Scientist: The nanobody covers a surface formed by two helical stretches of a four helix bundle protein from Strongyloidea, where leucines, valines and alanines lie among charged and polar side chains.

The target is: MYKKLINVAFSLARDLTELQQVVLSRRRGYLSFNSPFLVMGEAERDTFDRDTKKALSQLEHAIHRLSSQIAGGVLTARDEKKHLSLVVDSLNSYLKRTAKMVTDMR

The starting nanobody is: QVQLQESGGGLVQAGGSLRLSCAASGQTSSIGSMGWFRQAPGKEREFVALINRGIGSTYYADSVQGRFTISRDNAETTVYLQMNSLKPEDTAVYYCAASRTVFLRTAEFFSYWGQGTQVTVSS

How should I read the variants?

Colleague: Every structure and change in binding here is computed, not measured. Each variant is built on the incumbent, the best design so far, and compared with it. All substitutions are in the binder, whose numbering is sequential and follows no antibody scheme.

Scientist: What happens with L104F, in CDR3?

Colleague: L104 rests against the target's A55 and L59. The variant is a poorer predicted binder. No reliable pose emerges, so I can only infer that the rigid ring fits this spot less readily than leucine.

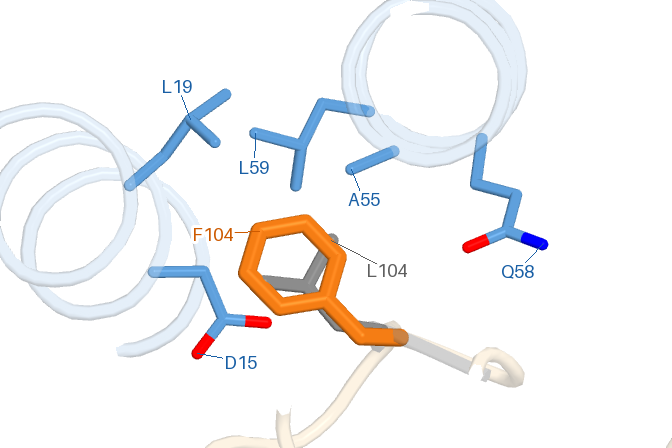
L104F near target D15, L19, A55 and L59, with the old side chain gray, the new one orange and target residues blue. Only one of the repeated predictions is pictured each time, with dashes for its possible hydrogen bonds; the description keeps to bonds found in a majority of the models.

Scientist: And T101D, F103L and E108R together?

Colleague: In CDR3, T101 lies against target D15 and E18. F103 contacts target S11, L12 and A62 and makes a backbone hydrogen bond to D15, while E108 sits near the target's like-charged D51. The combination is predicted to be severely damaging. Its pose is uncertain and the blame cannot be divided, though an aspartate beside two target acids could well be repelled.

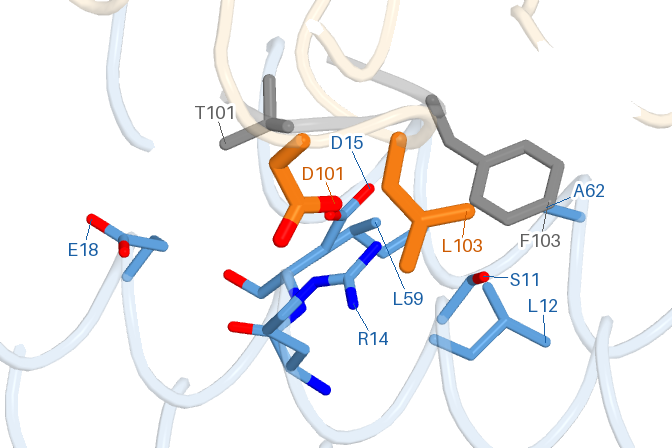
F103L and T101D near target L12, D15 and E18, with the variant laid onto the earlier pose.

Scientist: What about T101N alone?

Colleague: This replaces the same threonine beside target D15 and E18, and it is strongly disfavored by the calculation. There is no dependable pose. Asparagine is neutral, so added charge is not needed to spoil this position; threonine's shape or hydroxyl probably matters.

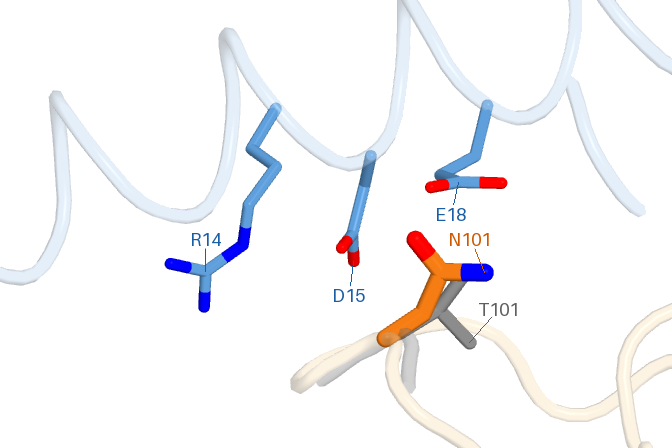
T101N near target R14, D15 and E18, with the variant laid onto the earlier pose.

Scientist: How do I55L, V102A and R105Q fare?

Colleague: I55, in CDR2, touches target V8. In CDR3, V102 touches target S11 and R105 lies along Q58, with backbone hydrogen bonds to D15 and Q58 respectively. This variant is a better predicted binder and becomes the incumbent. L55 reaches target N7 as well as V8, Q105 keeps the Q58 contacts, and A102 keeps its backbone bond but leaves S11. Framework E44 loses its salt bridge to target R50. Leucine's wider reach may help, but no substitution can be credited alone.

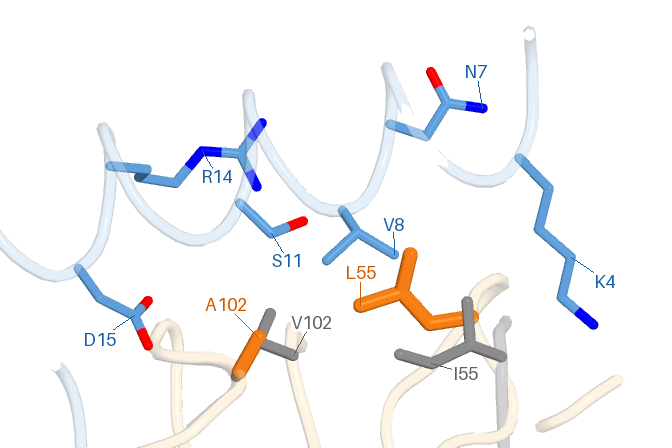
V102A and I55L with target N7, V8, S11 and D15.

Scientist: Suppose that alanine changes again, as A102T?

Colleague: A102 has just its backbone bond to target D15. The substitution is predicted to be tolerated, with no real gain, so alanine stays. Threonine keeps the bond and touches target S11, and the binder's E44 regains its bridge to R50. The backbone seems to matter more here than the choice of small side chain.

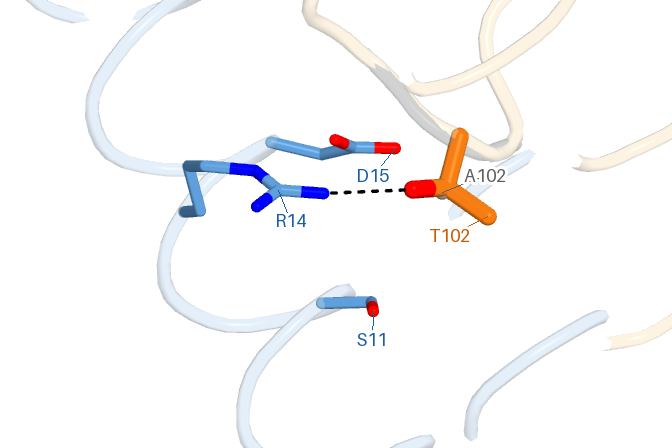
A102T with target S11, R14 and D15.

Scientist: What do S57I and T106I do?

Colleague: S57, in CDR2, has no consistent partner, and T106, in CDR3, touches target K54. The pair is predicted to improve binding, and both are carried forward. I57 only grazes target V8 and R65, whereas I106 settles against D51, K54, A55 and Q58. Even charged and polar residues offer carbon surfaces for packing, which may explain the gain, although the two substitutions are not separated.

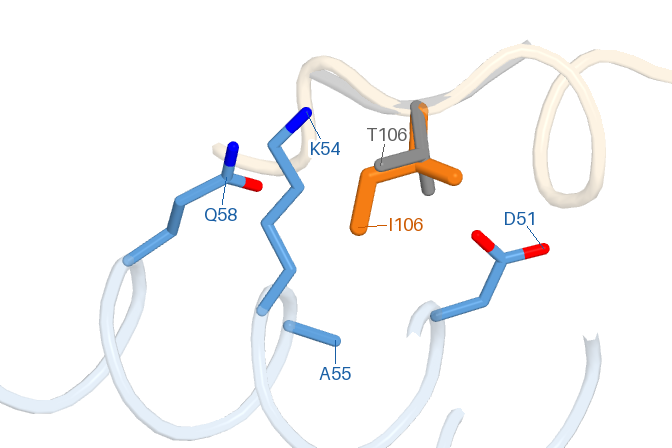
T106I with target D51, K54, A55 and Q58.

Scientist: And Y59E, also in CDR2?

Colleague: Y59 brushes target A62 and R65. The substitution is predicted to impair binding. Glutamate does form a salt bridge with R65, so the contacts do not explain the result. Perhaps the bridge fails to repay the cost of stripping water from the charges.

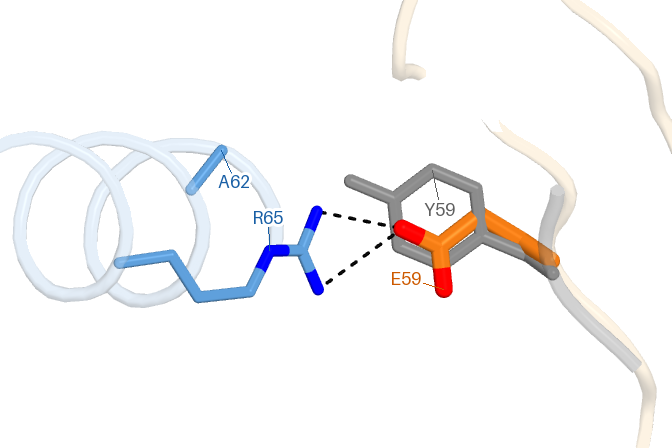
Y59E with target A62 and R65.

Scientist: What of Y59T, I106A and F109I?

Colleague: Y59 has those light contacts, I106 spans target D51, K54, A55 and Q58, and F109, in CDR3, covers target L19, V22 and A55. The calculation disfavors this variant. The pose shifts: T59 hydrogen-bonds to target Q58, A106 makes a backbone bond to D51, and I109 merely skims V22 and R26. The binder's A102 also loses its bond to D15. The new polar contacts apparently cannot replace the lost packing.

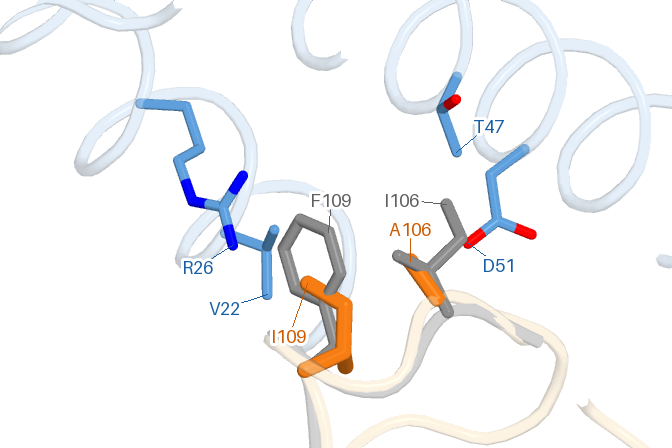
I106A and F109I near target V22, R26 and D51, with the old binder laid onto the new pose.

Scientist: And F109V by itself?

Colleague: It removes the ring lying over target L19, V22 and A55, and the result is a poorer predicted binder. Valine hardly reaches V22, and the binder's I106 loses target K54, despite some new contacts nearby. This hydrophobic patch appears to need a larger side chain.

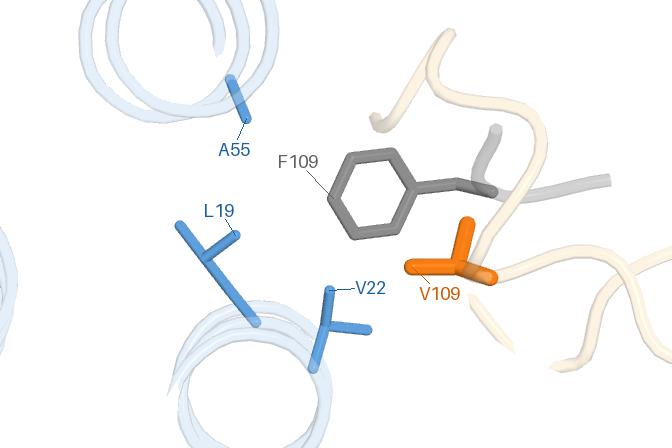
F109V with target L19, V22 and A55.

Scientist: How does L104S come out?

Colleague: Replacing the leucine against target A55 and L59 with serine is predicted to be highly damaging. No trustworthy pose remains to inspect, but a small polar group would presumably leave those nonpolar residues poorly covered.

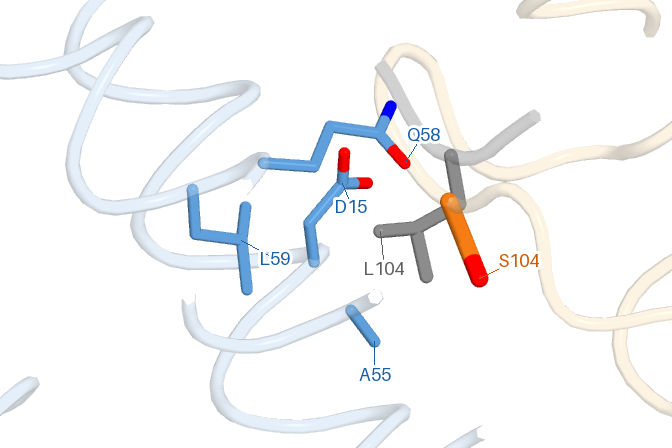
L104S with target D15, A55, Q58 and L59.

Scientist: What if L104F and F109V are combined?

Colleague: The original residues share target A55, with L104 also touching L59 and F109 touching L19 and V22. The variant is a far poorer predicted binder and cannot be placed with confidence. Each substitution is disfavored alone, and adding bulk at one position does not seem to offset removing it at the other.

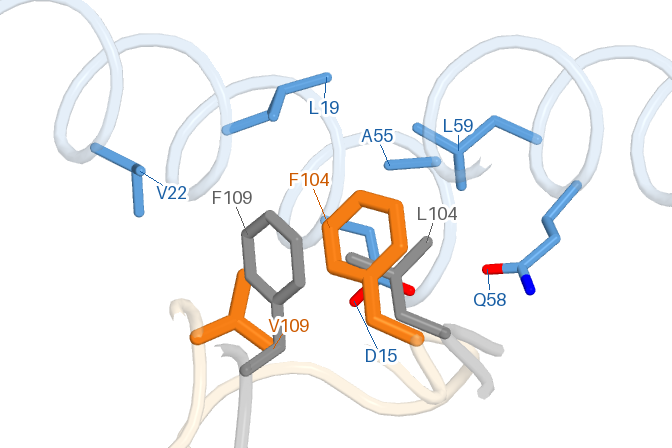
L104F and F109V with target L19, V22, A55 and L59.

Scientist: Take R100L, F103Y and Q105N.

Colleague: R100, in CDR3, forms a salt bridge with target E18, though it sits near the positive R14. F103 covers target S11, L12 and A62, and Q105 holds Q58. The set is predicted to impair binding greatly. Y103 keeps the old ring's contacts, but L100 has no bridge and only brushes target R14, while N105 loses the backbone bond to Q58. Those polar losses plausibly outweigh any relief from repulsion.

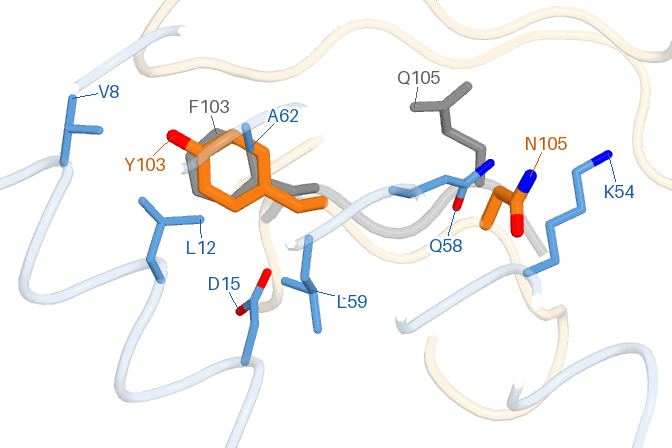
F103Y and Q105N with target L12, D15, K54, Q58 and A62.

Scientist: And Y59F, T101V and I106F?

Colleague: Y59 skims target A62 and R65, T101 meets D15 and E18, and I106 sits among D51, K54, A55 and Q58. This variant is heavily disfavored by the calculation. In a shifted pose, F59 touches target Q58, V101 retains threonine's partners, and F106 lies against L19, D51, T52 and A55. The binder's R100 bridge and Q105 backbone bond both disappear. The bulky ring may displace the loop, though the lost hydroxyls could also matter.

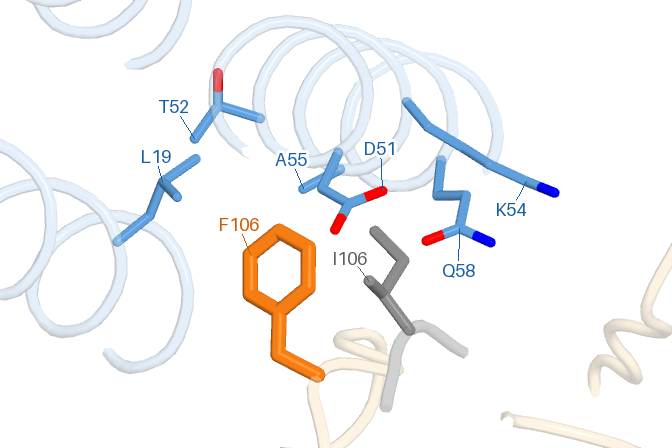
I106F with target L19, D51, T52 and A55.

Scientist: What about F103Y, L104Y and I106L?

Colleague: F103 occupies the target patch around L12, L104 touches A55 and L59, and I106 runs from D51 to Q58. Together the substitutions are predicted to be tolerated, leaving the incumbent in place. The pose moves, with Y103 keeping the same partners and L106 touching target V22 and D51. Y104 contacts target D15, L19, A55 and L59 and hydrogen-bonds to the backbone of D15 and L19. A ring can therefore fit at 104, perhaps given a hydroxyl and accommodating neighbors.

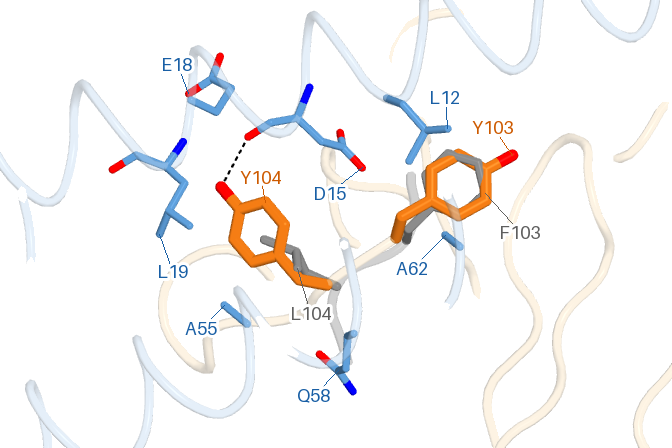
F103Y and L104Y with target L12, D15, L19, A55 and A62.

Scientist: How about S30E, Q105A and I106M?

Colleague: S30, in CDR1, grazes target R14, while Q105 and I106 both lean on Q58, the latter also on D51, K54 and A55. The variant is a much poorer predicted binder. E30 finds no stable partner, A105 keeps only the backbone bond, and M106 touches target D51, T52 and A55. The binder's R100 loses E18, and its L104 loses A55. The loop seems less well seated, but no single cause is isolated.

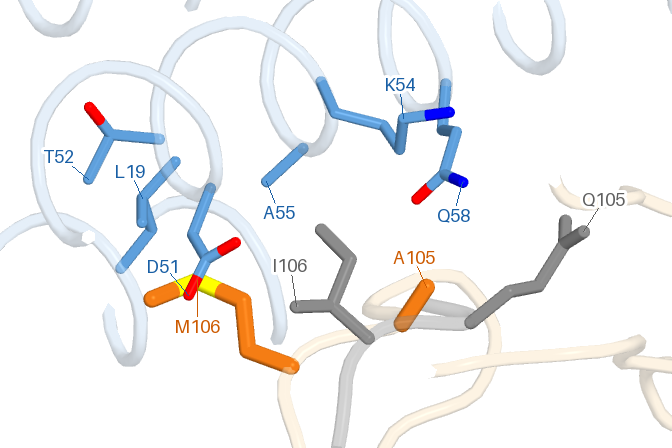
I106M and Q105A with target D51, T52, K54, A55 and Q58.

Scientist: And Q105Y alone?

Colleague: Q105 lies against target Q58 and makes a backbone bond to it. The substitution is predicted to be neutral, so glutamine remains. Tyrosine preserves both interactions, as arginine does, suggesting that quite different side chains serve if they are long enough to rest on Q58.

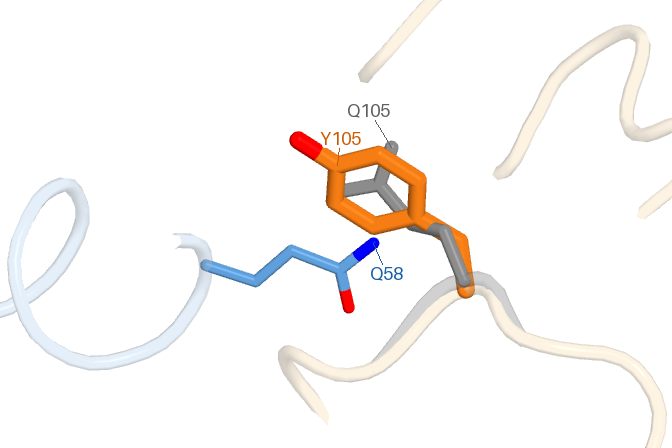
Q105Y with target Q58.

Scientist: What does E108R do alone?

Colleague: In the incumbent, E108 forms a salt bridge with target R26 but lies near the negative D51. The substitution is predicted to be advantageous and is kept. Arginine gives up R26, bridges to D51 and packs against both it and target F48, while the binder's L55 loses N7. Turning repulsion into attraction, with added packing, is the likely benefit. The earlier loss alongside T101D and F103L therefore probably comes from one or both of those, although the background differs.

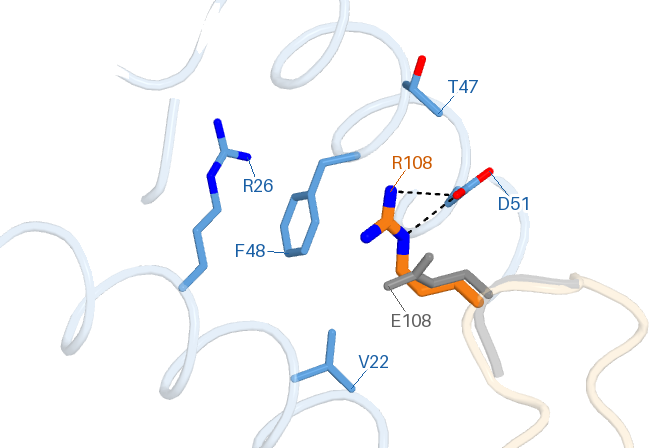
E108R with target R26, F48 and D51.

Scientist: Which design is best overall?

Colleague: The one carrying I55L, S57I, V102A, R105Q, T106I and E108R. It is a far better predicted binder than the start, with a confidently modelled interface.

Its sequence is: QVQLQESGGGLVQAGGSLRLSCAASGQTSSIGSMGWFRQAPGKEREFVALINRGLGITYYADSVQGRFTISRDNAETTVYLQMNSLKPEDTAVYYCAASRTAFLQIARFFSYWGQGTQVTVSS

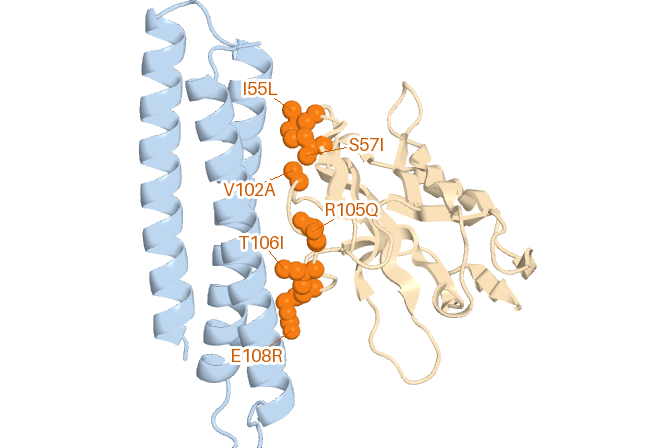
The final complex, with the target pale blue, the binder pale orange and side chains that differ from the start as orange spheres.

Scientist: So what does this target want from a binder?

Colleague: The predictions favor a CDR3 that lays hydrophobic side chains across both helices: an aromatic at 103 over target S11, L12 and A62, leucine at 104 on A55 and L59, isoleucine at 106 between D51 and Q58, and phenylalanine at 109 over L19 and V22. Around that core, they favor binder arginines at 100 and 108 facing target E18 and D51, threonine at 101, and backbone hydrogen bonds to target D15 and Q58. Binder positions 102 and 105 allow some variety.

They disfavor shrinking the binder's F109, placing serine or phenylalanine at 104, asparagine at 101 or glutamate at 59, and combinations that break the R100 bridge. A new salt bridge or hydrogen bond does not by itself ensure better predicted binding.